Side-chain changes in a minibinder against an IS3 family transposase

The surface this minibinder covered, on a bacterial IS3 family transposase, was built from helices and the loops beside them. It offered a mixture of aromatic rings, acidic side chains and polar groups, along with an arginine in one loop. Every structure and binding outcome here was predicted from a model of the two proteins together, and none was measured.

The target sequence, which may be one domain of the protein: MKAKYKNHQIETNEKRIKNHLNRAFNREQPMETLVSDLTYVKVGGTWHYICLFIDLFNREIVGYSAGKNKDANLVSKAISRINHNLEQIKLFHTDRDKEFDNHLIDEVLETFKIKRSLSTKGCPYDNAVAEATMKAMKTEFVKQMQFENLEQLETELFDYVNWYNNFRPHSSLQYLTPVAFKNIHMKTV

The starting binder, 65 residues long: MTLEELEEIVERSKKKPGVRYIITVEDEDGNIIELPVPPGDYGADLALSIFLEGVNVLEVREVER

In silico complex, binder last:
């Protein structure tokens, strides 16, 4: 039974925003598909970077990091903060392949049998979720604060991520929070 | 509401820490929804963020504590 979602569900949707049944996400489990992207933030007059990992199932931020450099260490730090079972992850989509193209990331993906980047080329919705999440973070968090040092950025980012997951309503989730959306849809199974 | 009105509310909110906001939106089906915005500094910014997503933001009200 492999043609379950490829048949007509994509078509029936016509990406009609009004129709919840066309959310391909109804067929995914939590933690199956993660998307990641990077953004920049000014800290003490110099540019620093934030890396997010977002669960496509409920738009939850499941991993995050901040740092001075846009590099593999930034990404590895975000992965290390994922409190969920990495063995559940099947697809790892990134917007910027170069920042994620490194030995440490390759080892994590290989160890946990995670496929990389395939959805970037065949699923524009994955990119849109990452972009929307970054846009929200920039508007609500990055632009609203001045950061004097990395330690402060890390502390404030932790607080923002906690608020985002547990208290922020999302129009794409019928104004539920990421955690509430996950809990409700898992219960109806 | 307009972008200019929302940006003005955000700028005013920076001078009023701790003021809460109630955000009323209209969803794609025409339902009127008051959003449960937690107290603190994110309320006005949330309204702007939601507007920038293309959502019809009907009202943003300051609420006495």
């Amino acid at each position: 039974m492999k043609a379950k979602y490829k048949n007509h569900q994509i078509e029936t949707n016509e990406k009609r925003i009004k129709n919840h049944l066309n959310r391909a996400f109804n067929r995914e489990q939590p933690m199956e598909t993660l998307v990641s992207d990077l953004t920049y933030v000014k800290v003490g007059g110099t540019w620093h970077y934030i890396c997010l990992f977002i669960d496509l199932f409920n738009r939850e931020i499941v991993g995050y990091s901040a740092g001075k450099n846009k590099d593999a260490n930034l990404v590895s730090k975000a992965i290390s903060r994922i409190n969920h079972n990495l063995e559940q992850i099947k697809l790892f989509h990134t917007d910027r392949d170069k920042e994620f193209d490194n030995h440490l990331i390759d080892e994590v993906l290989e160890t946990f049998k995670i496929k990389r980047s395939l959805s970037t080329k065949g699923c524009p919705y994955d990119n849109a979720v990452a972009e929307a999440t970054m846009k929200a973070m920039k508007t609500e968090f990055v632009k609203q604060m001045q950061f004097e040092n990395l330690e402060q950025l890390e502390t404030e980012l932790f607080d923002y991520v906690n608020w985002y997951n547990n208290f922020r309503p999302h129009s794409s989730l019928q104004y539920l929070t990421p955690v509430a959306f996950k809990n409700i849809h898992m219960k109806t199974v | 509401m307009t972008l200019e009105e929302l940006e003005e509310i955000v700028e005013r909110s920076k001078k009023k820490p701790g003021v809460r906001y109630i955000i009323t939106v209209e969803d794609e089906d025409g339902n009127i929804i008051e959003l449960p915005v937690p107290p603190g500094d994110y309320g006005a910014d949330l309204a702007l963020s939601i507007f920038l997503e293309g959502v019809n933001v009907l009202e943003v009200r300051e609420v006495e504590r």

The binder's second helix supplied much of the interface, reaching target residues from T139 and E140 across to W163 and R168. Binder residues V25, I33 and L35, on two strands, gathered around target Y175, while binder P38, in a loop, lay against target W163 and F167. Each mutant was made from the best design so far, called the template, and compared with it.

V37Q changed a binder loop valine that had no lasting contact with the target. Predicted binding was stronger, and Q37 entered the template. The glutamine found no steady partner in this model either, so the contacts did not explain the gain.

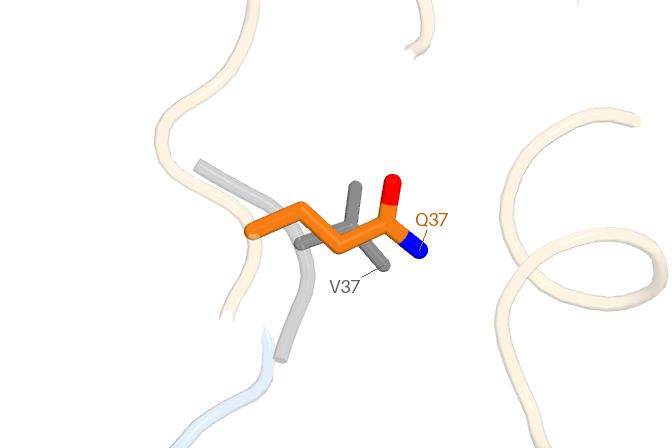
V37Q, with the old side chain gray and the new one orange; target residues, blue in other close-ups, were too distant to draw. Only one of the repeated predictions is pictured each time, with dashes for its possible hydrogen bonds; some don't hold up in repeat predictions, and the text doesn't count them.

Y42R/E53Y altered two positions in the second helix. Binder Y42 had hydrogen-bonded to target D159 and rested against Y160 and W163, while binder E53 had formed a salt bridge with target R168 and a hydrogen bond with S171. The pair was predicted to destabilize the complex and was dropped. The binder shifted, with R42 keeping the aromatic neighbors and forming a salt bridge to target D159, and Y53 lying against target A132. Losing the charge pair with R168 may have outweighed the new one, though neither change was tested alone.

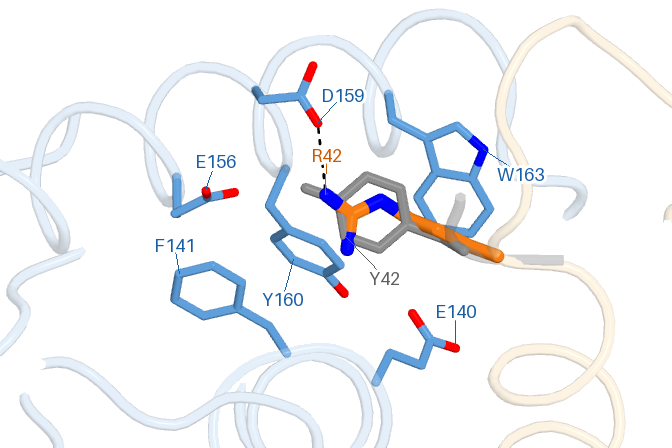
Y42R among target residues including D159, Y160 and W163.

V25I/S49R enlarged a strand valine that touched target Y175 and a second-helix serine that sat against target T139 and E140, hydrogen-bonding to E140 and R168. This mutant was far inferior by the score, and the template stood. The binder could not be placed reliably on the target. An arginine crowded into the serine's space was a plausible cause, but this pair could not apportion the blame.

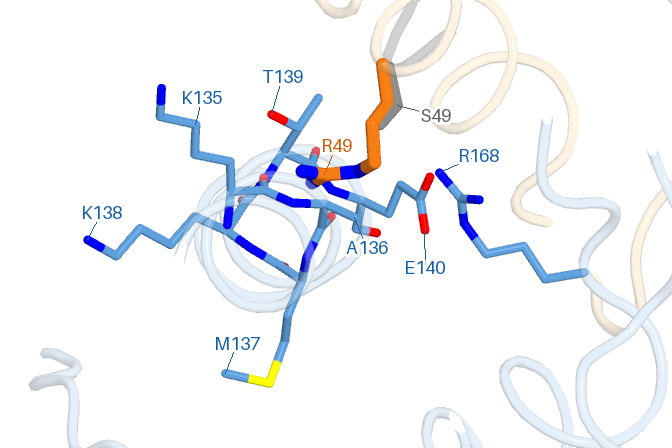
S49R from the double mutant, laid onto the template's pose near target T139, E140 and R168.

D45A trimmed a second-helix aspartate that lay against target E140 and Q144. The change was predicted to stabilize the complex greatly, and it was carried forward. Alanine touched the same two residues. The likely benefit was the removal of a negative charge beside the acidic E140, with a methyl group small enough to fit comfortably in its place.

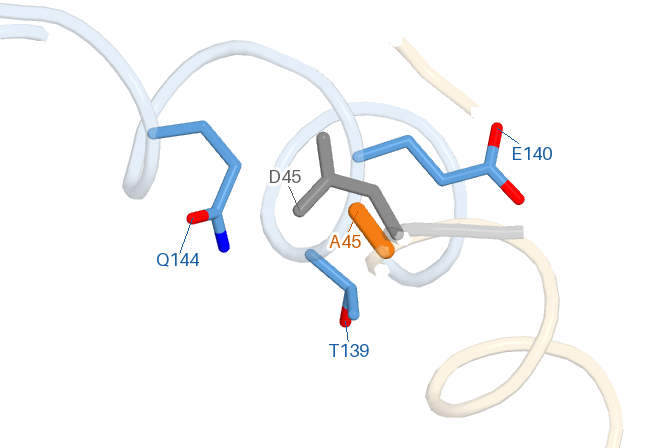
D45A beside target T139, E140 and Q144.

L48Y put an aromatic ring in place of a second-helix leucine that leaned on target T139. Predicted binding was weaker, so leucine stayed. Tyrosine still met T139 and gained no other partner, suggesting that its rigid ring and hydroxyl suited this spot less well than an aliphatic side chain.

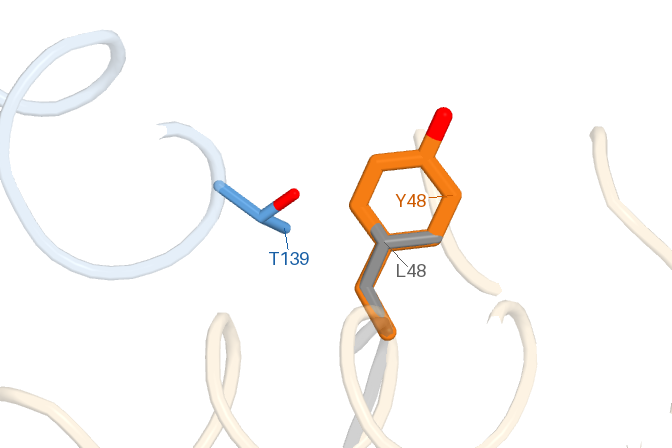
L48Y next to target T139.

L46F replaced another leucine of that helix, this one nestled against target W163, R168 and P169. The change was predicted to be tolerated, with no clear advantage, and was not kept. Phenylalanine reached the same neighbors, although binder E53 lost its hydrogen bond to target S171. The site apparently had room for a larger hydrophobic group without rewarding it.

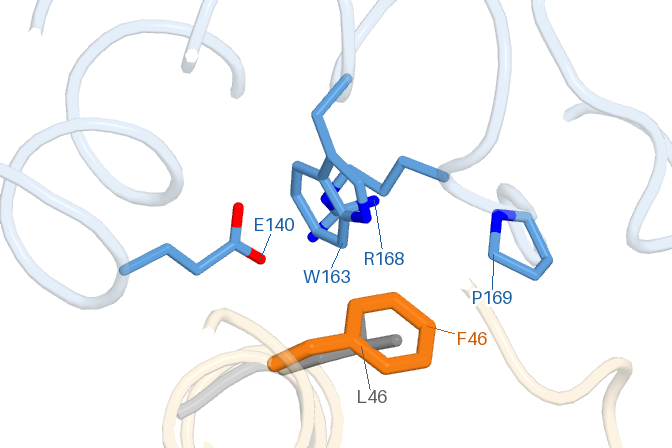
L46F among target E140, W163, R168 and P169.

A45I added bulk where the binder's alanine met target E140 and Q144. It was predicted to be damaging, and the template kept alanine. Isoleucine reached target T139 as well, but binder K14 came away from target Q144, binder L48 left T139, and binder Y42 lost its hydrogen bond to target D159. The branched side chain probably disturbed the seating of the helix, so that a local gain came with losses elsewhere.

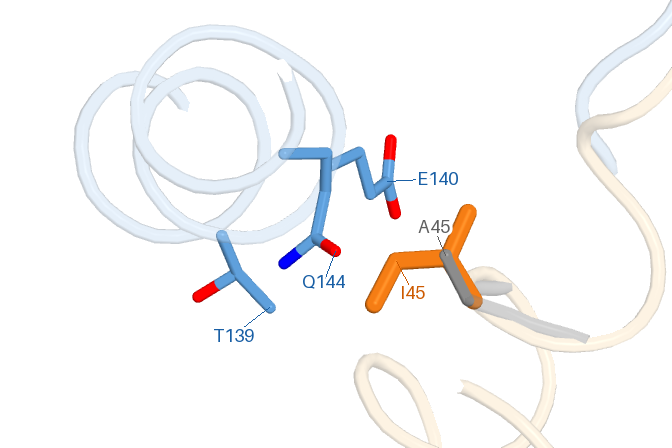
A45I near target T139, E140 and Q144, with the old binder laid onto the new pose.

E64K reversed a charge in the loop at the binder's C-terminal end, where glutamate had no steady target partner. Predicted binding was essentially unchanged, and E64 remained. Lysine did not engage the target either, as might be expected for a position outside the interface.

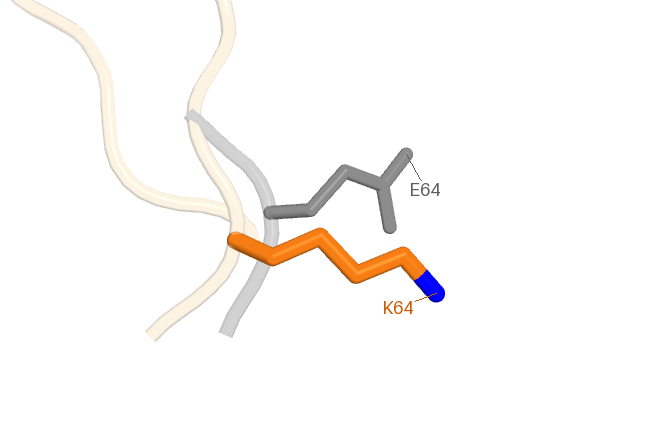
E64K, with the old binder laid onto the new pose and no target residue near enough to draw.

S49N swapped in an amide for the binder hydroxyl that bonded to target E140 and R168. The mutant was inferior by the score and was set aside. Asparagine stayed against target T139 and E140, kept the hydrogen bond to E140 and added one to the backbone of A136, but lost the link to R168. Serine seemed better sized to bridge the two charged residues, since its hydroxyl can both donate and accept a hydrogen bond.

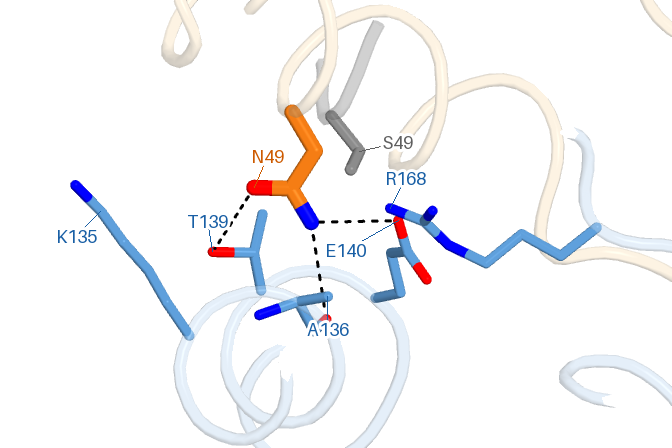
S49N with target residues including A136, T139, E140 and R168.

S49R, now as a single change, replaced that same serine between target E140 and R168. Predicted binding was far weaker, and serine was retained. Again no trustworthy bound arrangement emerged, which showed that arginine could do this damage without V25I. Its length, and a positive charge next to target R168, were the likely problems.

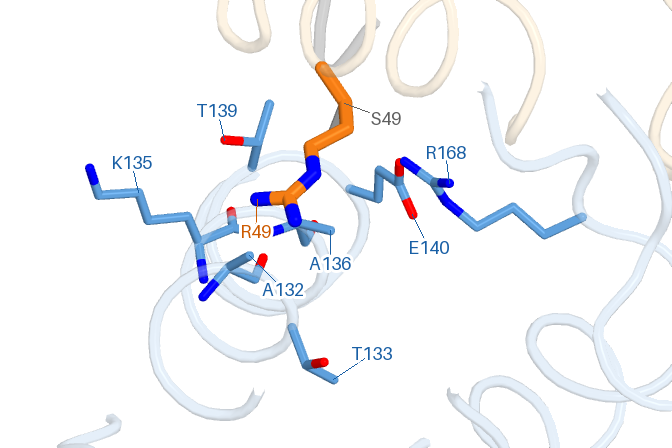
S49R alone, laid onto the template's pose near target A136, T139, E140 and R168.

L46R brought a charge to the binder leucine that contacted target W163, R168 and P169. It was predicted to destabilize the complex severely and was rejected. The modeled placement was too uncertain to reveal new contacts. Because phenylalanine had been tolerated here, the trouble was probably less about bulk than about pushing a positive charge into a hydrophobic contact beside R168.

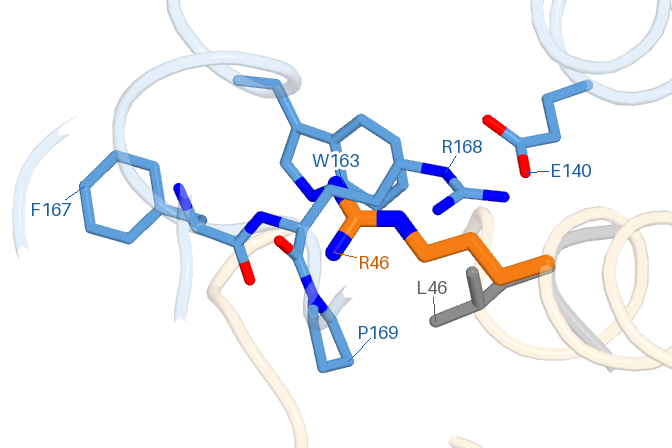
L46R laid onto the template's pose, near target W163, F167, R168 and P169.

L52E made an acid of a second-helix leucine that only grazed target T139. By the score, mutant and template were about level, and the leucine stayed. Glutamate hydrogen-bonded to T139 and lay against target K135, with a backbone hydrogen bond to that lysine too. These new interactions may only have repaid the cost of drawing a charged group partly out of water.

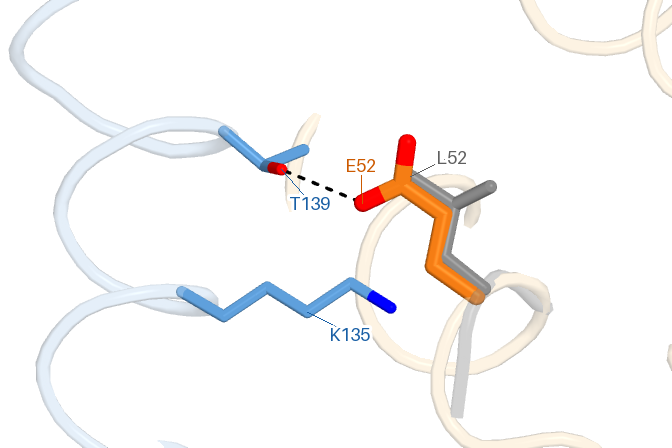
L52E beside target K135 and T139, with the old binder laid onto the new pose.

A45T placed a modestly larger, polar residue at the binder position facing target E140 and Q144. Predicted binding weakened, leaving alanine in the template. Threonine held both contacts, but binder K14 no longer rested on Q144. Threonine and isoleucine both branch close to the backbone, and their shared result suggested tight space here, perhaps compounded by alanine's greater preference for a helix.

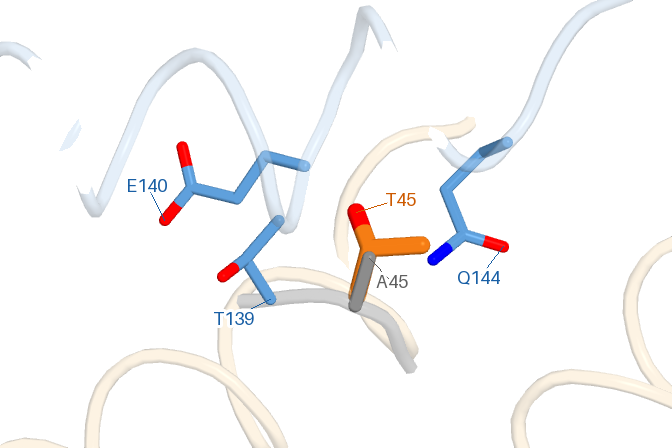
A45T facing target T139, E140 and Q144.

D41K/I50L changed a loop aspartate and a second-helix isoleucine, neither in regular contact with the target. Together they were predicted to be advantageous, and both joined the template. K41 lay against target M145 and formed a salt bridge with E156, while L50 just brushed target P169. Binder L35 also reached P169, and binder Q37 now hydrogen-bonded to target W163 and the backbone of F167. In exchange, binder P38 left W163, and binder P39 lost its backbone hydrogen bond to W163 and its contact with F167. The gain could have come from either change, directly or through this rearrangement.

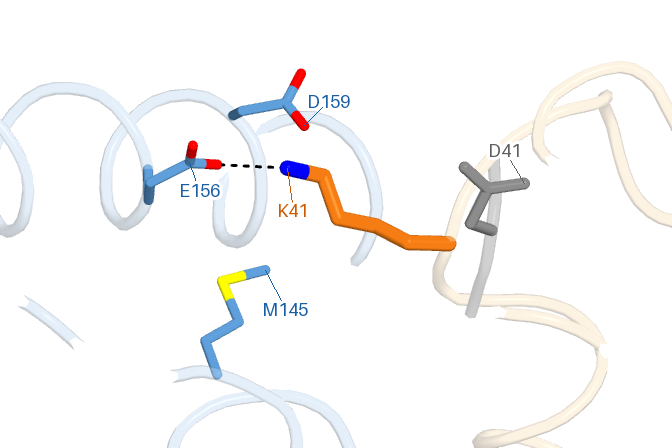
D41K near target M145, E156 and D159.

K41V removed the binder lysine that touched target M145 and paired with E156. The change was predicted to be neutral, and the template kept lysine. Valine had no stable target contact. Elsewhere, binder V10, P38 and Y42 gained contacts with target Q144, W163 and F141, respectively, and Y42 lost its hydrogen bond to target D159. The salt bridge therefore looked dispensable. The preceding gain may have owed more to I50L, or to removing an aspartate near the target's acidic E156 and D159.

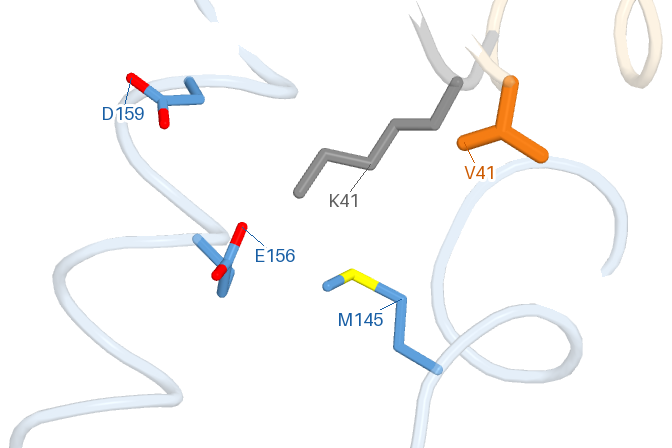
K41V with target M145, E156 and D159.

Q37S shortened the binder loop residue that hydrogen-bonded to target W163 and the F167 backbone. It was predicted to be damaging, so glutamine remained. Serine made no persistent contact. Binder P39 regained its links to W163 and F167, and binder L52 gained a backbone hydrogen bond to target K135, but binder L35, Y42 and V55 lost their packing against target P169, D159 and Y175, respectively. Serine was probably too short to stand in for glutamine, as valine may also have been, although glutamine's first advantage had appeared without those hydrogen bonds.

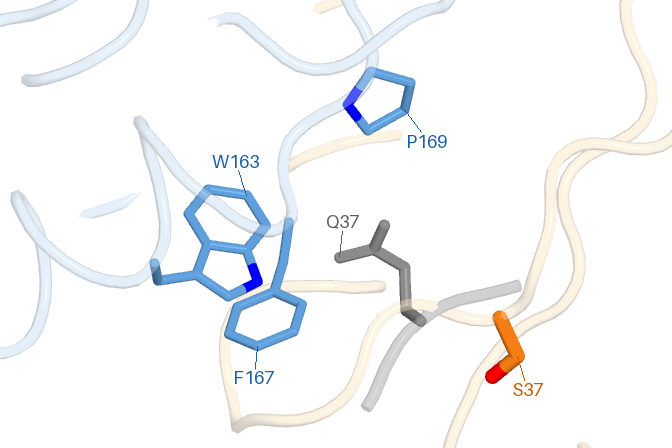
Q37S near target W163, F167 and P169.

The best design overall carried V37Q/D41K/D45A/I50L. It was far superior to the starting binder by the score, and its interface was predicted with confidence.

Its sequence: MTLEELEEIVERSKKKPGVRYIITVEDEDGNIIELPQPPGKYGAALALSLFLEGVNVLEVREVER

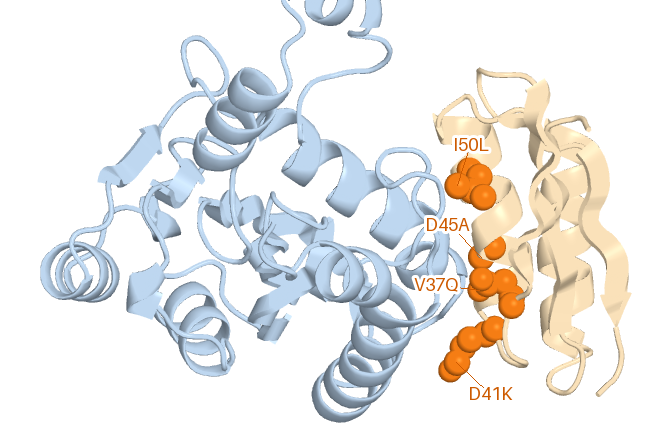
The final complex, with the target pale blue, the binder pale orange and the side chains that differed from the start as orange spheres.

The predictions favored a binder whose second helix presented small side chains to target E140. That meant alanine at binder position 45, in preference to an acidic or branched residue, and serine at 49, bridging target E140 and R168. Binder position 46 called for a hydrophobic residue, leucine or phenylalanine, against target W163 and P169, and leucine was preferred to tyrosine at 48. Binder Y42 on the target's aromatic patch and binder E53 opposite target R168 were favored too, though they were only tested together.

Beyond that helix, the models preferred glutamine at binder position 37, within reach of target W163 and F167. Hydrophobic binder residues V25, I33, L35 and V55 surrounded target Y175, but their individual needs were not established. Either lysine or valine served at binder position 41 alongside L50, and the changes at 52 and 64 made little difference. Above all, the predictions argued against an aspartate at binder position 45 and an arginine at 46 or 49, each of which would place a charge beside a like charge on the target.